Edits to a nanobody modelled against Pseudomonas FliT

The nanobody covers a mostly helical surface of the Pseudomonas flagellar protein FliT, made of a stretch near the N-terminus and a longer one near the C-terminus. Nothing here is measured in a laboratory: the structures and the effect of every edit are computed.

Target sequence: MTPADDLQRLLDLRVRFEQVLHREAWDDLKAVDSALRELLIDLRRHQPLSKEVLDACRDVQQIHGLALQRCQDECQRLRILMNHSEQPADGPSAYAWVESLR

Starting nanobody: QVQLQESGGGSVQAGGSLRLSCVASGSTSSINVIDWYRQAPGKQRELVAGIFRYGGTDYGDFVKGRFTISRDNAKNTVYLQMDSLKPEDTAVYYCAALDLRNPDNPRRYWGHGTQVTVSS

Co-folded model of the target and the binder:
């Protein structure tokens, strides 16, 4: 990819992170994160970067951090909910007894 | 589907250390957190530690700095280093993985557990 594409790629990534946040599409977050890493490698090769590209990097970095935090928060929330619903009389207790025989 | 296999359990004297391993296999690309839980006989299962895909960790209050969770992504393995073990840490320790591929129907997968016994 050439330096001429850098700004548009950053703007497209910003939109993709916004969509992950809006739709809670956490499985897509891996692909968007990989695309950002590839772009950062290219940006290192394209230095010095224009002010516009640097400003877009800052914006993408901020939304990237927000997306990661929101994914973590959702995992924490779901643990609480699933722990409440998954307290079975038979599950882990049965496995615990079997493991104790080893 | 995701399979989890714990290892590293055993017997140790109070004050000793153990390192548990949880190896994940199968469709692991959608796993966003891997946790360790423990359950002693007659007690409720409780969170010991968790490690999130993007770096965060958290610990149950009883850990008080004695345990450390870590990850080796190349091996799809999560570790629990347990130091300064006490008899009350005796329990079966379970690995669990949370899959968020479908946000309307999140799935959690469990390992079979590994026994940790701490003698006074």
């Amino acid at each position: 990819m050439t330096p001429a594409d850098d700004l548009q790629r950053l703007l497209d990534l910003r939109v993709r992170f916004e969509q992950v946040l809006h739709r809670e599409a956490w499985d897509d977050l891996k692909a968007v994160d990989s695309a950002l890493r590839e772009l950062l490698i290219d940006l290192r090769r394209h230095q010095p970067l224009s002010k516009e590209v640097l400003d877009a990097c800052r914006d993408v970095q901020q939304i990237h951090g927000l997306a990661l935090q929101r994914c973590q928060d959702e995992c924490q929330r779901l643990r609480i909910l699933m722990n409440h619903s998954e307290q079975p009389a038979d599950g882990p207790s049965a496995y615990a007894w079997v493991e104790s025989l080893r | 589907q995701v399979q989890l296999q714990e290892s590293g359990g055993g017997s140790v004297q109070a004050g000793g250390s153990l390192r548990l391993s949880c190896v994940a296999s199968g469709s692991t690309s959608s796993i966003n957190v891997i946790d360790w839980y423990r359950q002693a006989p007659g007690k409720q299962r409780e969170l010991v530690a968790g490690i999130f895909r993007y770096g965060g960790t958290d610990y149950g209050d009883f850990v008080k700095g004695r345990f450390t969770i870590s990850r080796d992504n190349a091996k799809n393995t999560v570790y629990l280093q347990m130091d300064s073990l006490k008899p009350e840490d005796t329990a079966v320790y379970y690995c669990a993985a949370l899959d968020l591929r479908n946000p309307d129907n999140p799935r959690r997968y469990w390992g079979h557990g590994t026994q940790v016994t701490v003698s006074s």

Numbering is sequential along each chain and follows no antibody scheme. At the start, the binder's CDR1 touches target D27, C71, C75 and R79. CDR2 reaches from target L29 and L68 to R79, while CDR3 lies over target W26, D27, C75, L78, M82 and N83. Each variant is compared with the parent sequence, meaning the best design up to that point, and edits always refer to the binder.

The first variant, V33W in CDR1, is predicted to reduce binding. Valine rests against target C75, whereas with tryptophan no reliable complex emerges. The indole ring is probably too large for the space beside this helix, and the edit is dropped.

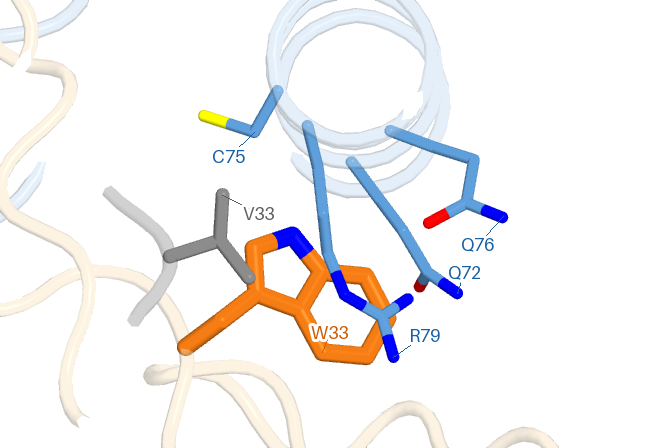
V33W near target Q72, C75, Q76 and R79, with the old side chain in gray, the new one in orange and target residues in blue. In every panel, a dashed line is a polar contact in that particular model; a bond that most other predictions lack is treated as absent in the text.

For S29G and N32Q in CDR1 with R101K in CDR3, predicted affinity improves over the parent sequence. N32 meets only target C71, but the longer glutamine also reaches C75 and hydrogen bonds to the backbone of W26. Position 29 stays marginal, and K101 only grazes target D27, which arginine lay against. The pose shifts, costing binder S30 its hydrogen bond to D27 and binder L100 its contact with C75. Glutamine's link between the two target stretches is a plausible benefit, although no edit is isolated. All three are carried forward.

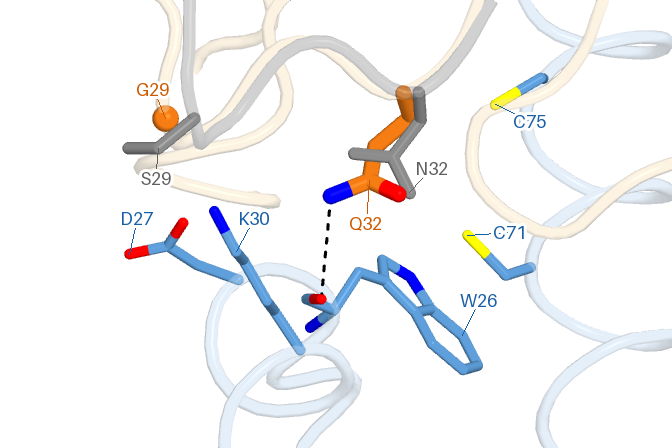
N32Q and S29G beside target W26, D27, K30, C71 and C75.

Together, G50W and Y54W in CDR2 and D104I in CDR3 are expected to make the binder hold far less tightly. In the parent sequence, G50 skims target R79, Y54 lies against L29, K30 and L68, and D104 has no lasting contact. The variant cannot be placed with confidence and is discarded. A large ring at position 50 may crowd R79, but this combination cannot assign the cause.

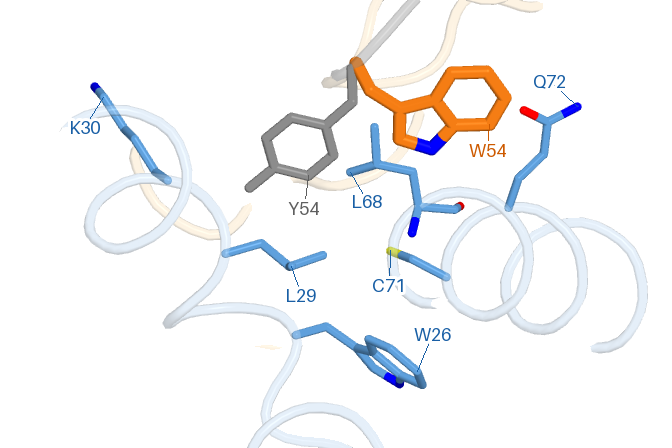
Y54W, overlaid on the earlier pose, among target W26, L29, K30, L68, C71 and Q72.

After L100S and P106I in CDR3, modelled binding moves sharply downward, and neither is kept. L100 covers target W26 and L78, and P106 covers L78 and M82; the variant has no dependable pose. Serine offers little to this nonpolar patch and replacing proline may reshape the loop, so either could contribute.

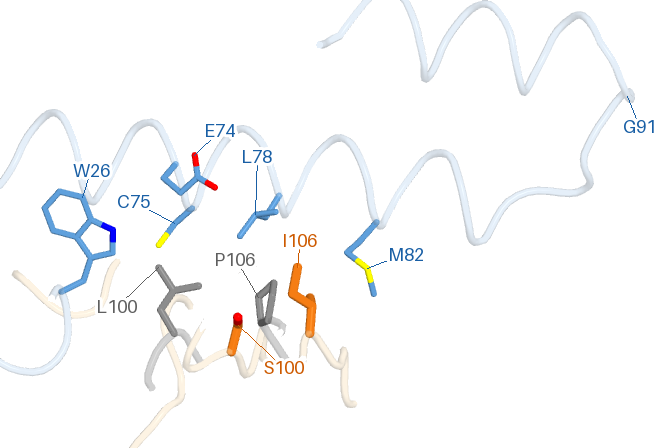
P106I and L100S near target W26, E74, C75, L78 and M82.

The binder with D35N in CDR1 is predicted to fall far short of the parent sequence. Aspartate forms a salt bridge with target R79, and with asparagine no convincing arrangement is found. The two side chains are nearly the same size, which points to the negative charge as the important feature. D35 stays.

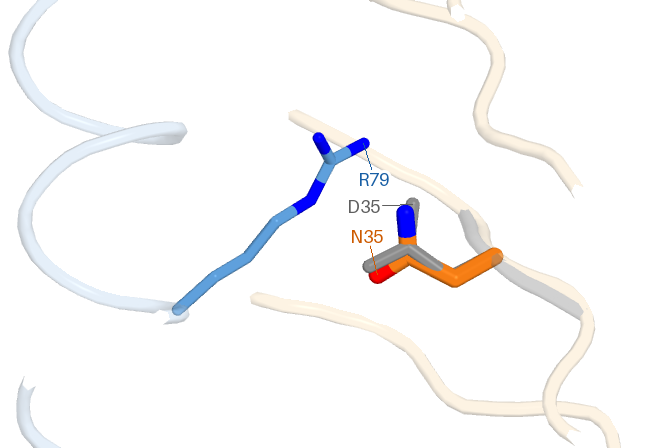
D35N, overlaid on the earlier pose, facing target R79.

For P103A in CDR3, the computed verdict is essentially no change. Proline rests on target E24, alanine only brushes E24 and W26, and binder W110 gains a hydrogen bond to target E86. The proline contact appears dispensable, but the edit offers no advantage and is not adopted.

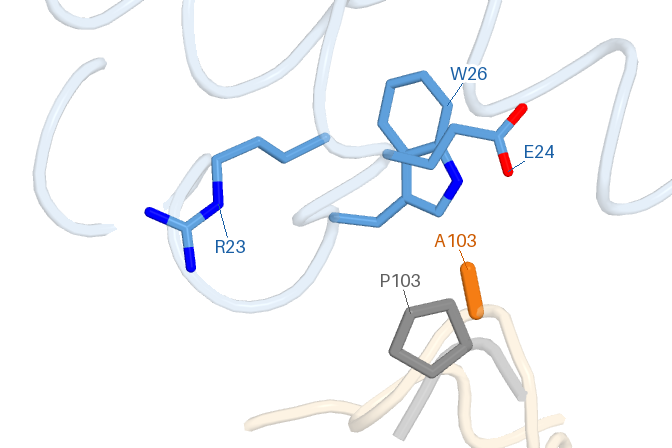
P103A beside target R23, E24 and W26.

The CDR2 pair G50R and D58G is predicted to reduce binding greatly. D58 hydrogen bonds to target Q76 and forms a second salt bridge with R79, close to G50. The variant yields no trustworthy complex and is set aside. Removing an acid while adding a positive charge beside R79 is probably unfavorable, though the two effects cannot be separated.

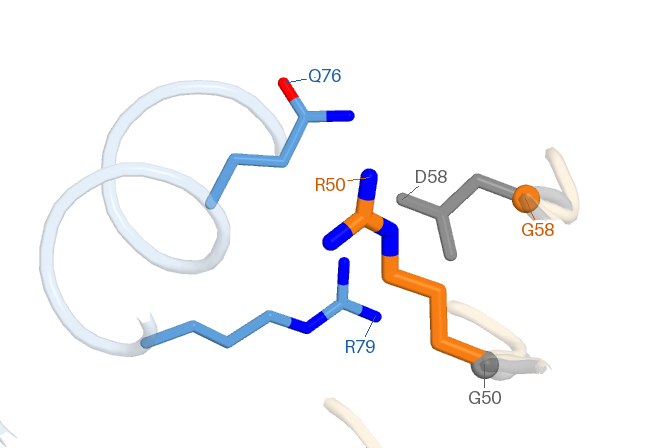
G50R and D58G, overlaid on the earlier pose, near target Q76 and R79.

With R53L and G56L in CDR2 and P103V in CDR3, predicted affinity declines from the parent sequence. L53 replaces a like-charge approach to target K30 with side-chain packing, L56 settles on Q72 where glycine hardly reached, and V103 keeps the E24 contact. Binder F52, however, loses target Q76. These mostly favorable-looking contacts do not explain the decline well, and the edits are dropped.

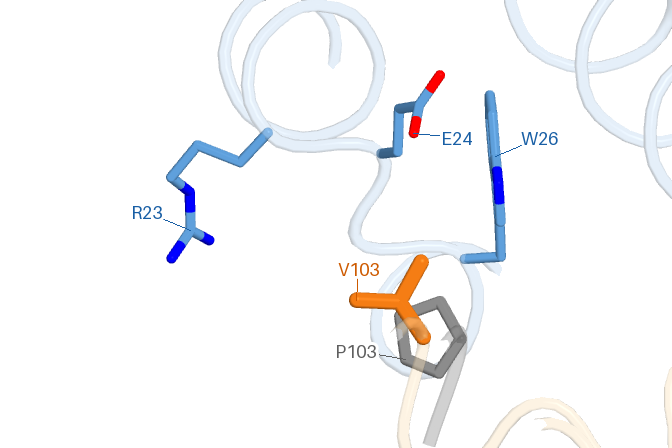
P103V next to target R23, E24 and W26.

Made alone, Y54W is expected to leave the binder holding about as tightly as before. Tryptophan keeps the contacts with target L29, K30 and L68 but loses tyrosine's hydrogen bond to the K30 backbone. Binder R53 now lies along K30 without the close approach of charges. Either aromatic ring seems to suit this site, so the earlier triple variant probably suffered from G50W, D104I or the combination. Tyrosine is retained.

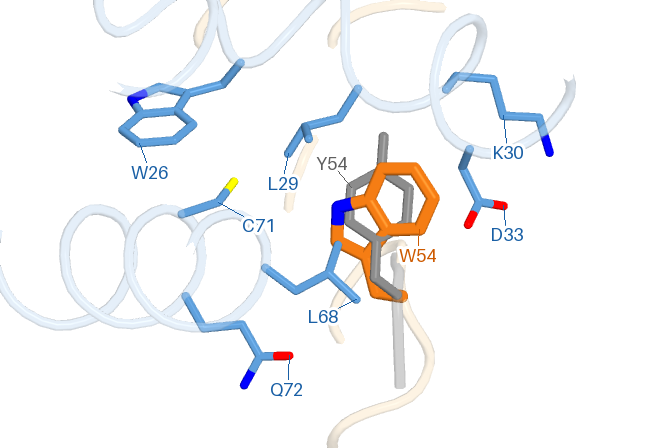
Y54W among target W26, L29, K30, D33 and L68.

After L100I, modelled binding moves neither up nor down to any clear degree. Isoleucine covers target W26 and L78 as leucine does. Binder K101 gains contact with target D27, while binder L98 loses target L78 and binder P103 loses E24. A nonpolar side chain of the same size seems to serve equally well, and leucine remains.

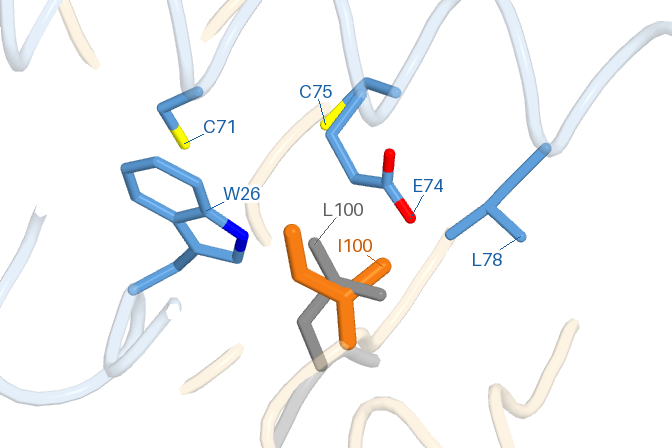
L100I near target W26, E74, C75 and L78.

The binder with Y54V and G55W in CDR2 and R108M in CDR3 is predicted to underperform the parent sequence. V54 touches target K30, D33 and L68 but gives up L29 and the backbone hydrogen bond. W55 covers target L68, C71 and Q72 and hydrogen bonds to Q72, which glycine only skimmed. M108 keeps target M82 but loses the hydrogen bond to N83. Binder R45 takes over hydrogen bonding to N83 from Y37, while F52 loses target Q76 and L98 loses M82. The added surface apparently fails to offset the losses, and none of the edits is kept.

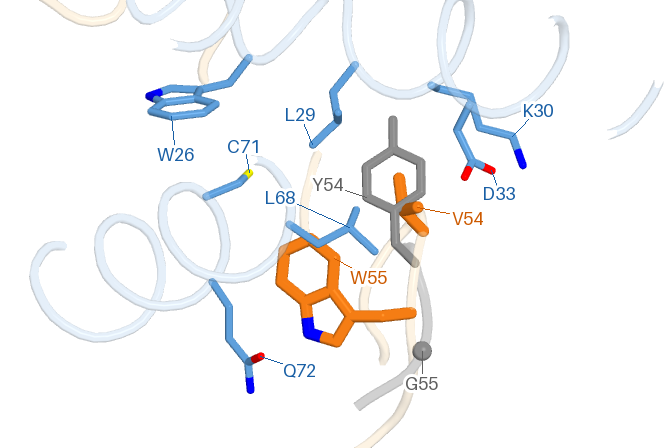
Y54V and G55W near target L29, K30, D33, L68, C71 and Q72.

For P106G, the computed verdict is strongly detrimental. Proline sits on target L78 and M82, whereas the glycine variant has no well-defined pose. Glycine removes the side chain entirely and frees the backbone, so CDR3 may become too flexible to hold its binding shape. The edit is rejected.

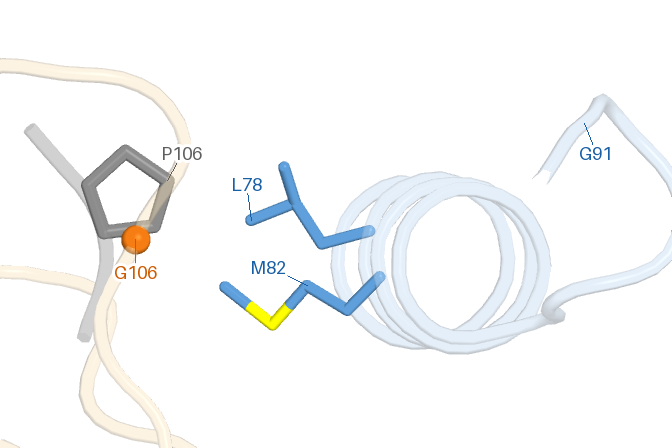
P106G near target L78 and M82.

V33L is predicted to enhance binding. Leucine keeps valine's contact with target C75 and extends to R79. Given the tryptophan result, the site seems to have room for a modestly longer aliphatic side chain but not for a large ring. L33 joins the parent sequence.

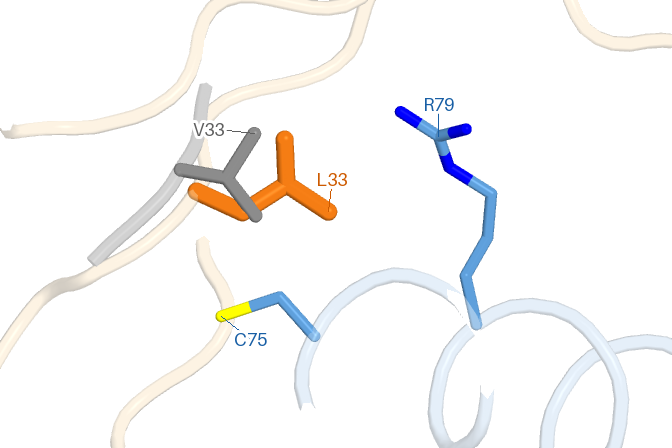
V33L beside target C75 and R79.

With Q32L, D58E and K101L, one in each CDR, predicted affinity falls far below that of the parent sequence. Before the edits, Q32 bonds to the backbone of target W26, D58 pairs with R79, and K101 lightly touches D27; afterwards the complex is too uncertain to describe. Leucine cannot make glutamine's side-chain hydrogen bond, which is one possible cause among the three. The variant is discarded.

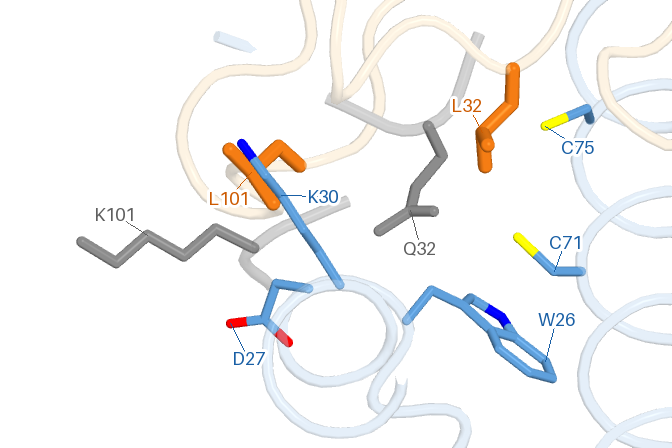
Q32L and K101L near target W26, D27, K30, C71 and C75.

L33S in CDR1 with F52M in CDR2 is expected to loosen the binder's hold greatly. Serine still touches target C75 but trades packing on R79 for a hydrogen bond. Methionine keeps target Q72 and C75 and exchanges Q76 for C71. The pose shifts, binder Q32 loses C75, and binder Y37 separates from target N83. The pair probably fills the center of the interface less well than leucine and phenylalanine, which both stay.

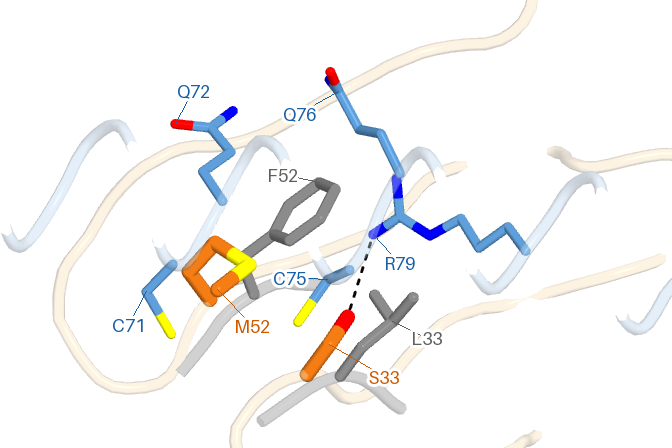
F52M and L33S against target C71, Q72, C75, Q76 and R79.

After P103R and P106A in CDR3, modelled binding moves upward. R103 lies against target E24 as proline did, now offering a complementary charge, though no salt bridge is seen. A106 makes only faint contact with target L78 and M82. Meanwhile binder L100 gains target E74, and the backbone of binder K101 hydrogen bonds to the backbones of target W26 and D27. Replacing the prolines may let the loop settle closer, with alanine retaining a restraint that glycine lacks. Neither edit is tested alone, and both are carried forward.

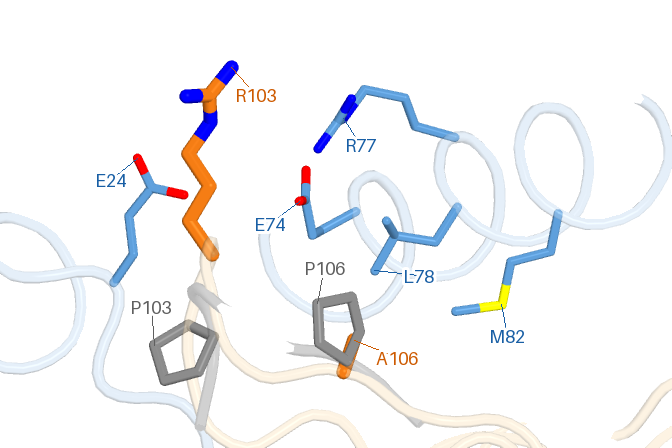
P103R and P106A near target E24, E74, R77, L78 and M82, with the old binder overlaid on the new pose.

The binder with D35I is predicted to fare far worse than the parent sequence. Isoleucine cannot form the salt bridge to target R79, and no credible pose results. Polar and nonpolar neutral replacements thus give the same outcome, supporting a need for the charge, and aspartate is kept.

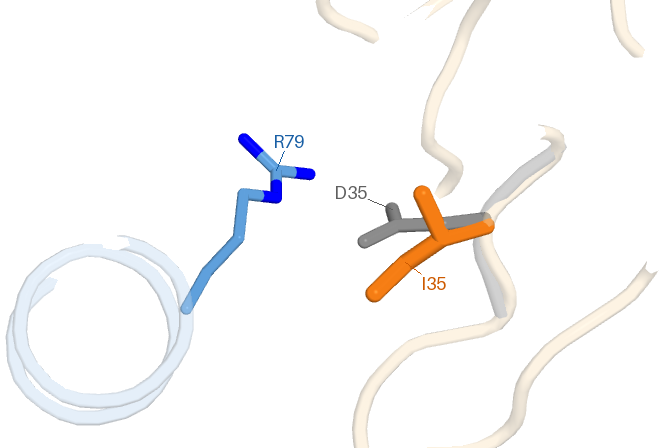
D35I, overlaid on the earlier pose, facing target R79.

For D58E, L100V and R103I together, the computed verdict is detrimental. E58 keeps the salt bridge to target R79 and adds packing and a hydrogen bond with Q76, so glutamate can fit here. The shorter V100 holds target W26 and L78 but loses E74, and I103 touches E24 without a positive charge. The CDR3 changes may outweigh the added contacts, but none is isolated and none is adopted.

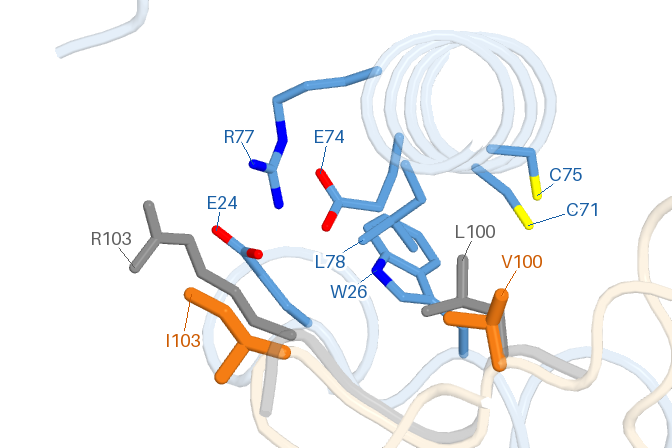
L100V and R103I near target E24, W26, E74, C75 and L78.

The best design overall carries S29G, N32Q, V33L, R101K, P103R and P106A. It is predicted to bind far better than the starting nanobody, with a confidently modelled interface.

Final nanobody: QVQLQESGGGSVQAGGSLRLSCVASGSTGSIQLIDWYRQAPGKQRELVAGIFRYGGTDYGDFVKGRFTISRDNAKNTVYLQMDSLKPEDTAVYYCAALDLKNRDNARRYWGHGTQVTVSS

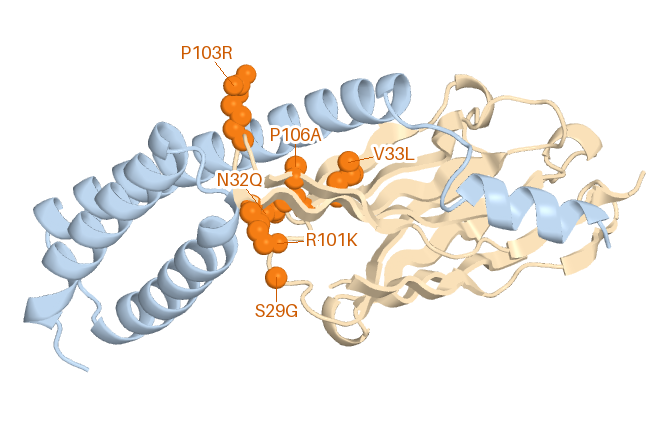
The final complex, with the target in pale blue, the binder in pale orange and side chains that differ from the start as orange spheres.

The predictions favor a binder that meets target R79 with acids, most clearly D35 and probably also position 58. Around target C75 they favor leucine at 33, alongside F52 and a glutamine at 32 that reaches the W26 backbone. Tyrosine or tryptophan at 54 suits target L29, K30 and L68, and leucine or isoleucine at 100 suits W26 and L78. In CDR3, R103 with A106 is favored as a pair, accompanied by backbone bonding to target W26 and D27. At the far end, binder Y37, R45, L98 and R108 cover target M82, N83 and E86, though their separate contributions are untested. The predictions argue against a neutral residue at 35, tryptophan at 33 and glycine at 106. Less certainly, since these come only in combinations, they also disfavor bulk at 50 and serine at 33 or 100.